# Designing a minibinder for ribosome-binding factor A

The target is ribosome-binding factor A from a Gammaproteobacteria bacterium.

Target sequence: MKANFNRTDRVADHIQKNLAVLVQRELKDPRLGMVTINEAKVSRDLAFADVYFTVFPDSKDKQTELLLNNSASYLRKQLASMLNTRITPKLRFHYDKSLVDGARISAAIKAASSKGLTEAADDEI

Starting binder sequence: SLKEIMLYRIMDSYNDVVIKYFEYRKILRELGKPDPEIEAALASFKEMIEILQEEYIIIMKLLQ

The predicted pose of the binder on its target:
């Protein structure tokens, strides 16, 4: 159990770091926005890697997600040669809203604390 | 051009700061409790992110 946990974490970290370099090299075009690879999570069978990214402006979230997923097979091949490993997971890219949501959530909590709590209680049954 | 060089520097710095921001969020998540030093670092990284986003917008407008 611990050995499998450490292996998938190491593979996930390795994937994130190498993809960050690869995407920076391949997609470094200001017109595409500023794309960052934040985190990777690898399935226990190592068949899939779920890769989370952000992009600025955040209005480019859908087009960037489409671009990355359409490029997934190409990026996987490049990643495989960089990792020099026997198995490279298939890549699935997901837009990560947490950078935007984190700031927005803090503002909403402050607003709710000062006045929004009464409104939320009114909406409850 | 100088504007393009500045833009690529901003993009590099932005990538580095966002990665650090998410690394620290992961540390805080795994810690499972508040940590003032990690929270202060996250706030600082978020300020740097916002500054770099603004600089990116300004330079992109100048390149139009």
């Amino acid at each position: 159990m611990k050995a499998n946990f450490n292996r998938t974490d190491r593979v996930a970290d390795h994937i994130q770091k190498n993809l960050a370099v690869l995407v920076q090299r391949e997609l470094k075009d200001p017109r595409l926005g500023m794309v960052t690879i934040n985190e990777a999570k690898v399935s226990r069978d190592l068949a899939f890697a779920d890769v989370y990214f952000t992009v600025f402006p955040d209005s480019k979230d859908k087009q960037t997600e489409l671009l990355l997923n359409n490029s997934a097979s190409y990026l996987r091949k490049q990643l495989a040669s960089m990792l020099n490993t026997r198995i490279t997971p298939k890549l699935r890219f997901h837009y990560d809203k947490s950078l935007v949501d984190g700031a927005r959530i803090s503002a909403a909590i402050k607003a709710a604390s000062s006045k929004g709590l009464t409104e939320a209680a009114d909406d409850e049954i | 051009s100088l504007k393009e060089i500045m833009l690529y520097r901003i993009m590099d710095s932005y990538n580095d700061v966002v990665i650090k921001y998410f690394e620290y969020r992961k540390i805080l998540r795994e810690l499972g409790k508040p940590d003032p030093e990690i929270e202060a670092a996250l706030a600082s990284f978020k300020e740097m992110i916002e500054i770099l986003q603004e600089e990116y917008i300004i330079i992109m407008k100048l390149l139009q």

All structures and binding effects described here are computed predictions, not experimental results.

## Design 1: What does I49V do to the starting binder?

Prediction: I49V is severely damaging. Ile49, in the binder's second helix, rests against target Leu99, and with valine the model finds no reliable binding position. Losing just a methyl group costs so much that the starting interface may have little margin. The starting binder remains the working design.

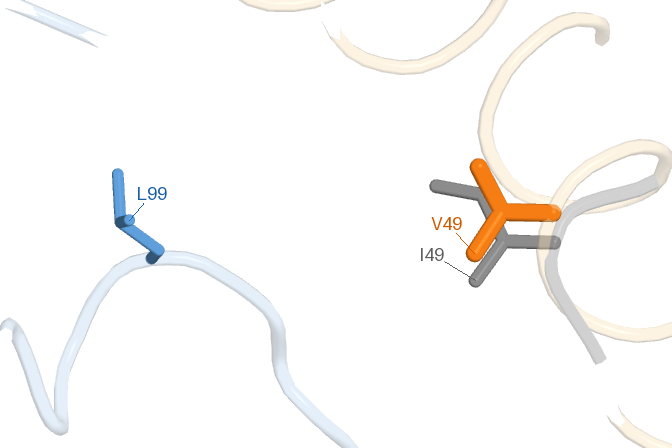
I49V beside target Leu99, with the old side chain gray, the new one orange and the target blue. Each close-up shows one of several predicted models, with close polar atoms joined by dashes; some don't hold up in repeat predictions, and the text doesn't count them.

## Design 2: How does Y8F+Q53I+M60V fare?

Prediction: The combination is highly damaging and is dropped. In the working design, binder Tyr8 touches target Lys28 and Pro30, Gln53 meets target Phe56, and Met60 reaches target Pro30. The variant has no dependable placement, and no single mutation can be blamed.

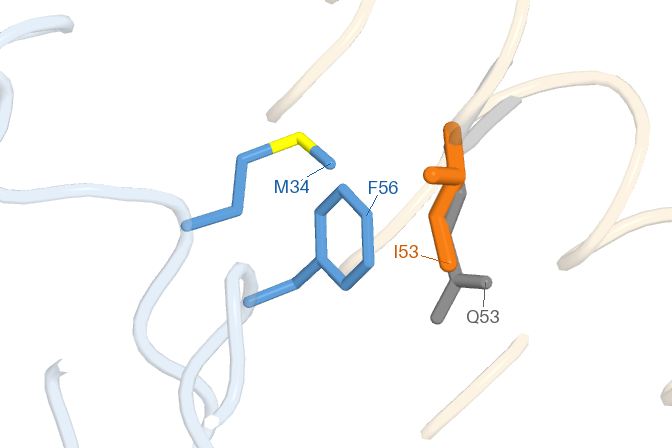
Q53I laid onto the earlier pose, with target Met34 and Phe56.

## Design 3: What follows from V18I+I49V+Q53S?

Prediction: Severe damage is expected, so the working design stays. Binder Val18 and Ile49 normally share target Leu99, while Gln53 lies against target Phe56. Lengthening position 18 does not make up for shortening the others, as the complex cannot be modelled reliably. I49V alone could explain this.

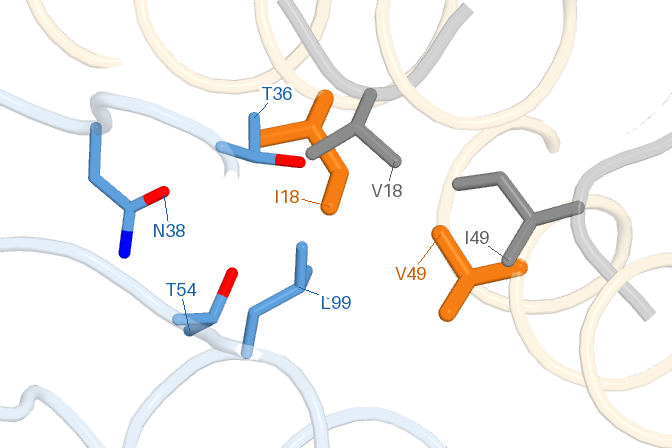
V18I and I49V with target Thr36, Asn38, Thr54 and Leu99.

## Design 4: What is the effect of F22Y+K46E+Q53R?

Prediction: This set is very damaging and is discarded. Binder Phe22 sits among target Asn38, Thr54, Asp96 and Leu99, and binder Lys46 hydrogen-bonds to the Leu99 backbone. Glutamate cannot donate that bond, and Arg53 brings a charge toward target Phe56. Either might contribute, but no trustworthy complex emerges to tell.

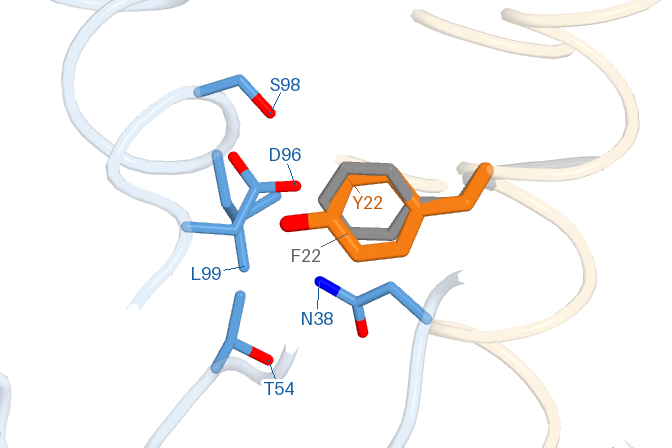
F22Y laid onto the earlier pose, with target Asn38, Thr54, Asp96 and Leu99.

## Design 5: What does M60F do?

Prediction: M60F is tolerated, leaving the binder about level. Near the end of the second helix, the ring keeps methionine's contact with target Pro30 and also reaches target Arg31. There seems to be room for bulk here but no reward, and the working design keeps Met60.

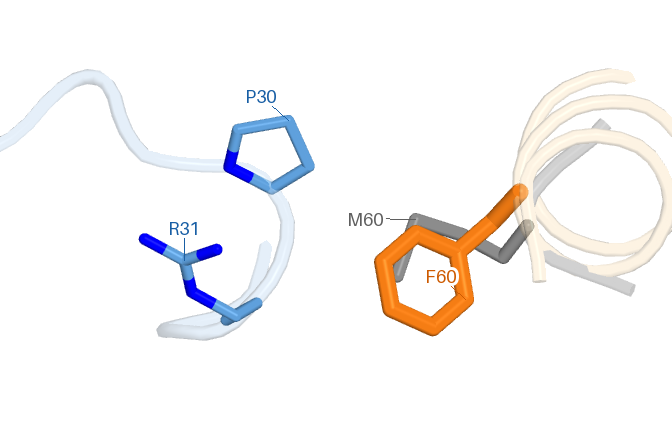
M60F with target Pro30 and Arg31.

## Design 6: How does F22I fare?

Prediction: F22I is damaging and is not kept. Of the target residues around the first-helix ring (Asn38, Thr54, Asp96 and Leu99), isoleucine touches only Asn38. Binder Asn15 and Ile19 also lose target Thr36, and binder Lys46 no longer nestles against Leu99. The broad ring probably helps seat its neighbors.

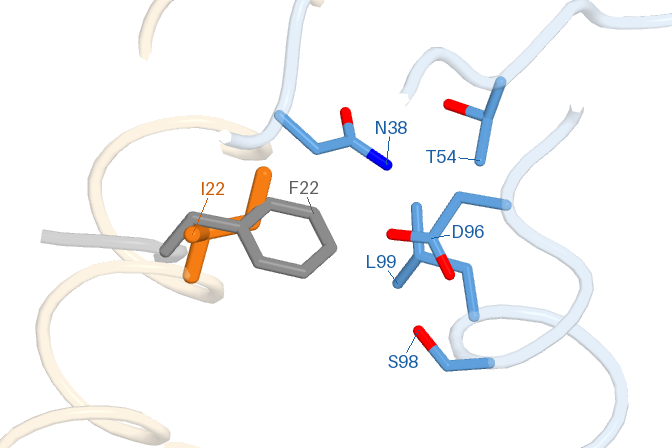
F22I with target Asn38, Thr54, Asp96 and Leu99.

## Design 7: What comes of Y14I+N15Q+F22Q?

Prediction: Together they are severely damaging, and the working design stands. The mutations remove the binder's ring against target Met34, lengthen the amide bonded to target Thr36, and put a polar group beside target Leu99. No credible complex forms, plausibly because so much of the first helix's binding face changes.

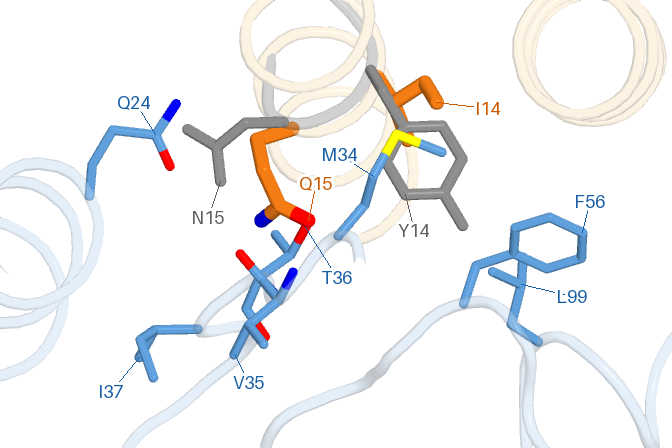
N15Q and Y14I laid onto the earlier pose, with target Gln24, Met34 and Thr36.

## Design 8: What does F22S+I49L+I57T do?

Prediction: The trio proves highly damaging and is set aside. Binder Phe22 and Ile49 both cover target Leu99, and Ile57 covers target Phe56. Serine and threonine offer less nonpolar surface, while leucine branches differently. These changes may explain why the binder's placement becomes uncertain, though their effects are inseparable.

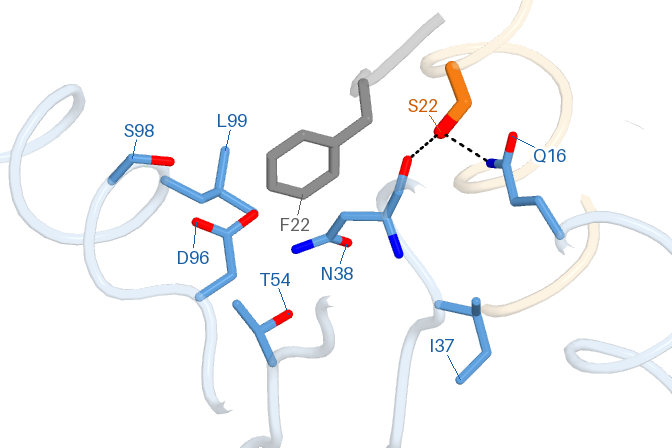
F22S with target Asn38, Thr54, Asp96 and Leu99.

## Design 9: How does L7F+M11H+Y56W fare?

Prediction: This combination is damaging and is dropped. Binder Phe7 keeps target Pro30. His11 bonds to the target Val35 backbone but gives up Lys28 and Pro30, while Trp56 gains target Gly33 and loses the bond to Pro30's backbone. Binder Asp12 also loses its salt bridge to Lys28. The rings may fit the target's Lys28–Pro30 loop poorly.

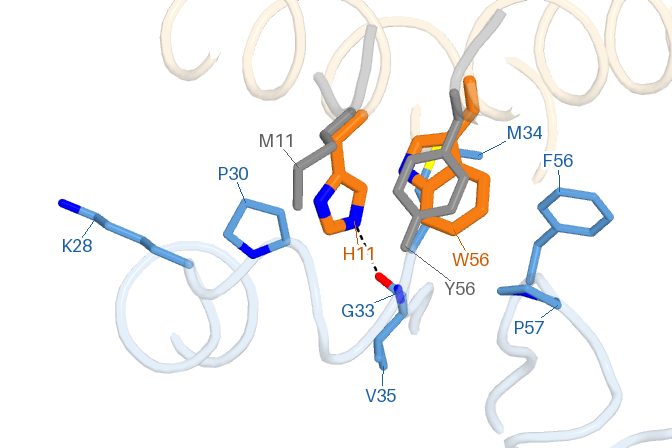
Y56W and M11H with target Lys28, Pro30, Met34, Val35 and Phe56.

## Design 10: What follows from E30R+P36I+Y56F?

Prediction: The set is advantageous and becomes the working design. Binder Glu30 had no lasting target contact, whereas Arg30 forms a salt bridge with target Asp13. Binder Phe56 gives up tyrosine's hydrogen bond and target Pro57 but lies against target Pro30, Met34 and Phe56. Ile36, like the proline before it, has no consistent partner. The new charge pair is a plausible contributor, but no mutation is tested alone.

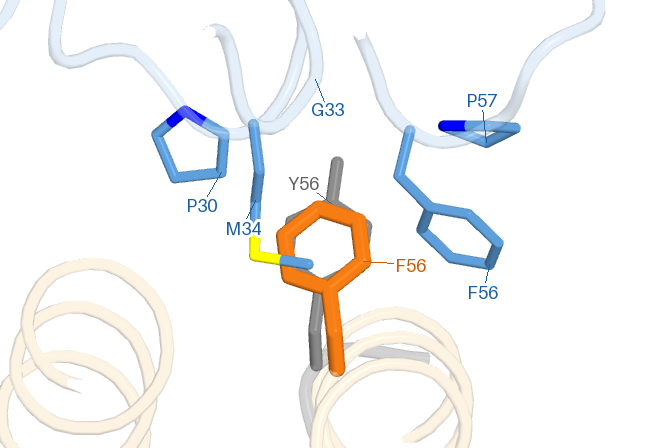
Y56F with target Pro30, Met34, Phe56 and Pro57.

## Design 11: What is the effect of I57V?

Prediction: I57V is tolerated, with no real change. Valine still touches target Phe56 from the second helix, suggesting that a smaller nonpolar side chain suffices. The working design retains Ile57.

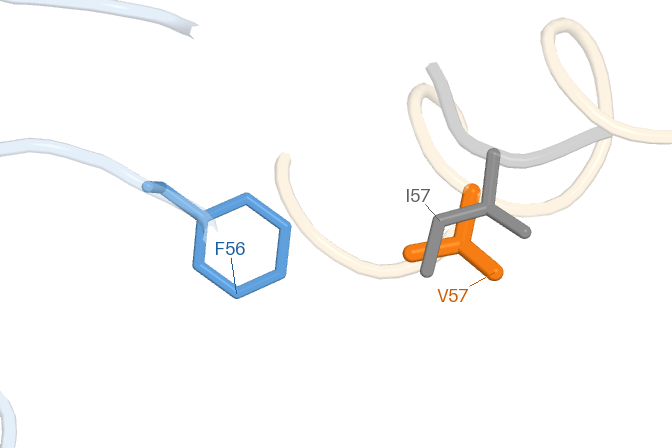
I57V with target Phe56.

## Design 12: What does K46L do?

Prediction: An advantageous result puts K46L into the working design. Lysine touched target Leu99 and bonded to its backbone; leucine instead lies against target Gly102. Glycine leaves a helix surface open, which may suit a nonpolar neighbor. Elsewhere, binder Phe22 gains target Ser98, binder Lys26 pairs with target Glu39, and the binder's own Glu39 meets target Ile105.

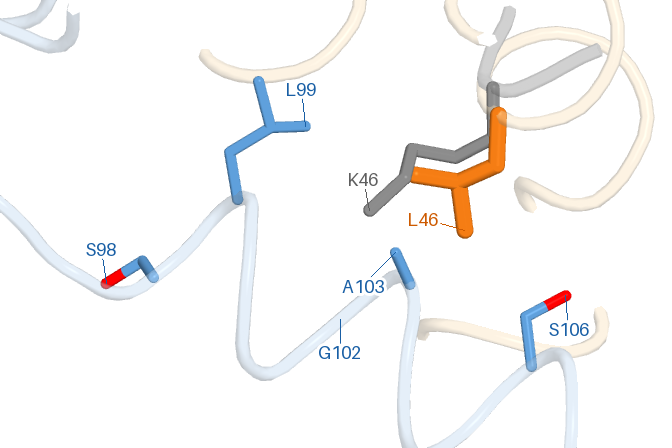
K46L with target Leu99, Gly102 and Ala103.

## Design 13: How does K26E+A40E+A43Q fare?

Prediction: These mutations are severely damaging and are not kept. The binder adopts a different pose, with Glu26 near target Asp101, Gly102 and Ile105, while binder Glu40 and Gln43 find no lasting partners. Reversing the charge at 26 removes the salt bridge to target Glu39 and may introduce repulsion, although that mutation is not isolated.

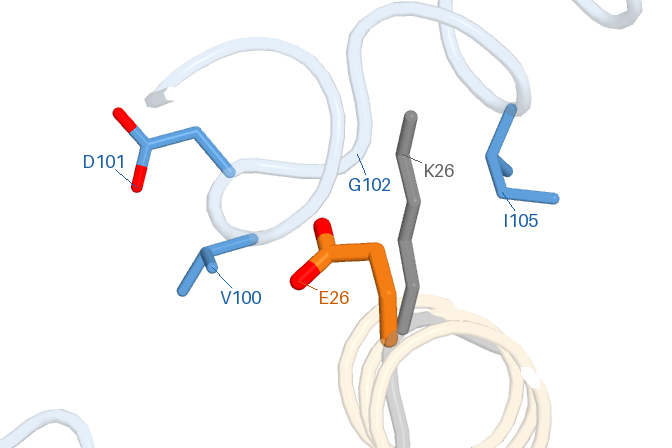
K26E with the old binder laid onto the new pose, beside target Asp101, Gly102 and Ile105.

## Design 14: What comes of D12S+K26N+F56Y?

Prediction: The outcome is damaging, leaving the working design unchanged. Binder Ser12 lacks aspartate's bonds to target Gln24 and Lys28, and Asn26 only grazes target Glu39. Binder Tyr56 keeps target Met34 and Phe56 but loses Pro30, and binder Tyr8 loses Lys28 and Pro30. The missing charge pairs and looser hold on this loop may share the blame.

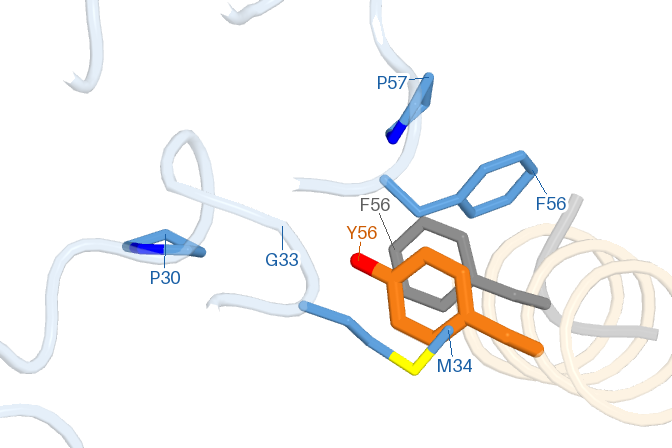
F56Y with target Pro30, Met34 and Phe56.

## Design 15: What does N15S+D35N+I49V do?

Prediction: This set is damaging and is discarded. Binder Asn15 hydrogen-bonds to target Gln24 and Thr36, which the shorter serine hardly reaches. Binder Asn35 loses a faint contact with target Ile105, and Arg29 replaces Lys26 as partner to target Glu39. Val49 still touches target Leu99, so its effect may depend on the surrounding sequence. The lost hydrogen bonds are a likely cost.

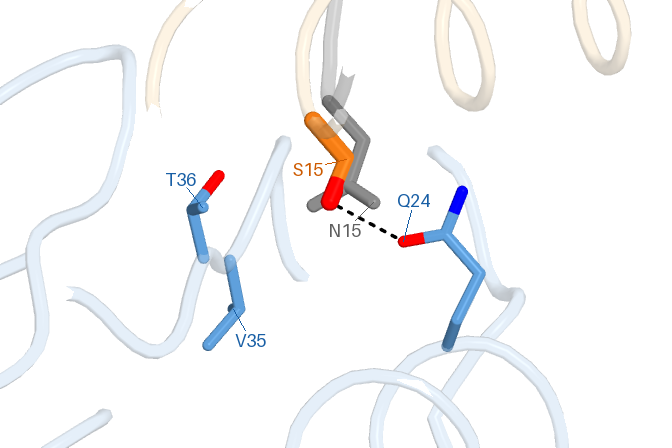
N15S with target Gln24, Val35 and Thr36.

## Design 16: How does I19T+D35P+E39Q fare?

Prediction: The combination is advantageous and is carried forward as the working design. Binder Gln39 keeps target Ile105, adds Ile125 and bonds to the Gly102 backbone, perhaps because its amide can donate a hydrogen bond where glutamate cannot. Thr19 only brushes target Thr36, as Pro35 does Ile125.

Binder Lys26 switches to target Asp13, Arg25 takes over target Glu39, and Arg29 bonds to the Ile125 backbone. Binder Asp12 loses its bond to target Gln24. The gain belongs to the whole set.

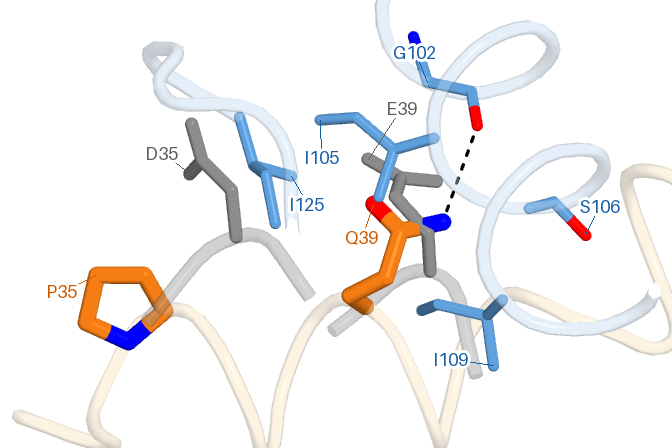
E39Q and D35P with target Gly102, Ile105 and Ile125.

## Design 17: What follows from R29V+Q39F+M60V?

Prediction: These mutations are damaging and are dropped. Binder Val29 loses the bond to target Ile125, and Val60 falls short of target Pro30. Phe39 meets target Ile105, Ser106 and Ile109 but cannot bond to Gly102. Salt bridges from binder Arg25 to target Glu39 and binder Glu47 to target Lys110 also vanish. The ring's added surface apparently cannot offset these losses.

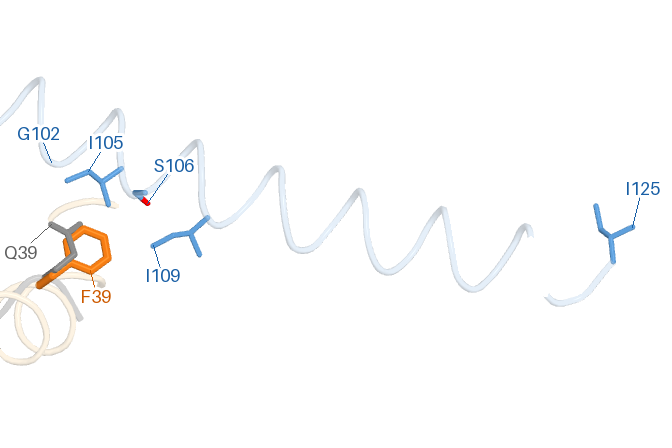
Q39F with target Gly102, Ile105, Ser106 and Ile109.

## What does this target want from a binder?

The best overall is design 16, which carries I19T+E30R+D35P+P36I+E39Q+K46L+Y56F. It is predicted to be far better than the starting binder, with a confidently modelled interface.

Final binder sequence: SLKEIMLYRIMDSYNDVVTKYFEYRKILRRLGKPPIEIQAALASFLEMIEILQEEFIIIMKLLQ

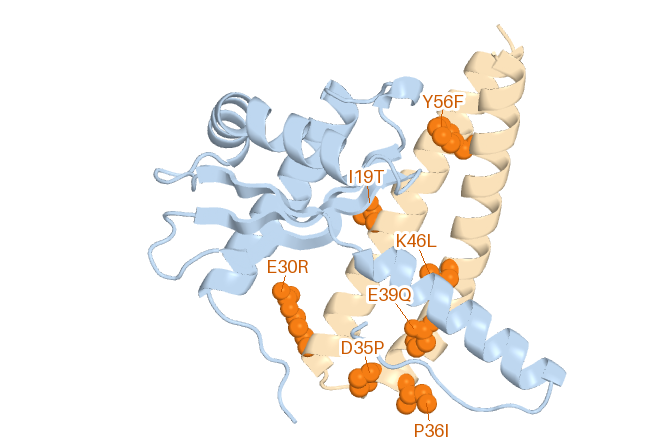
The whole final complex, with the target pale blue, the binder pale orange and side chains that differ from the start as orange spheres.

The predictions favor nonpolar cover over two areas. Binder Val18, Tyr21, Phe22 and Ile49 surround target Leu99, with Leu46 nearby against Gly102 and Ala103. Binder Leu7, Tyr8, Met11, Tyr14, Phe56, Ile57 and Met60 spread across target Pro30, Met34 and Phe56. Single mutations support phenylalanine at 22, leucine at 46 and, in the starting binder, isoleucine at 49. Valine at 57 and phenylalanine at 60 are tolerated.

Around these areas, the predictions favor matched polar groups, though the evidence comes from combined mutations. Binder Arg25, Lys26 and Arg30 face target Glu39 and Asp13, while binder Asp12 and Glu47 face target Lys28 and Lys110. Binder amides at 15 and 39 supply hydrogen bonds, to target Gln24 and Thr36 and to the Gly102 backbone respectively.

The modelled results argue against shrinking Phe22, removing the positive charge at 26, shortening Asp12 or Asn15, and trading the hydrogen-bonding groups at 29 and 39 for nonpolar ones.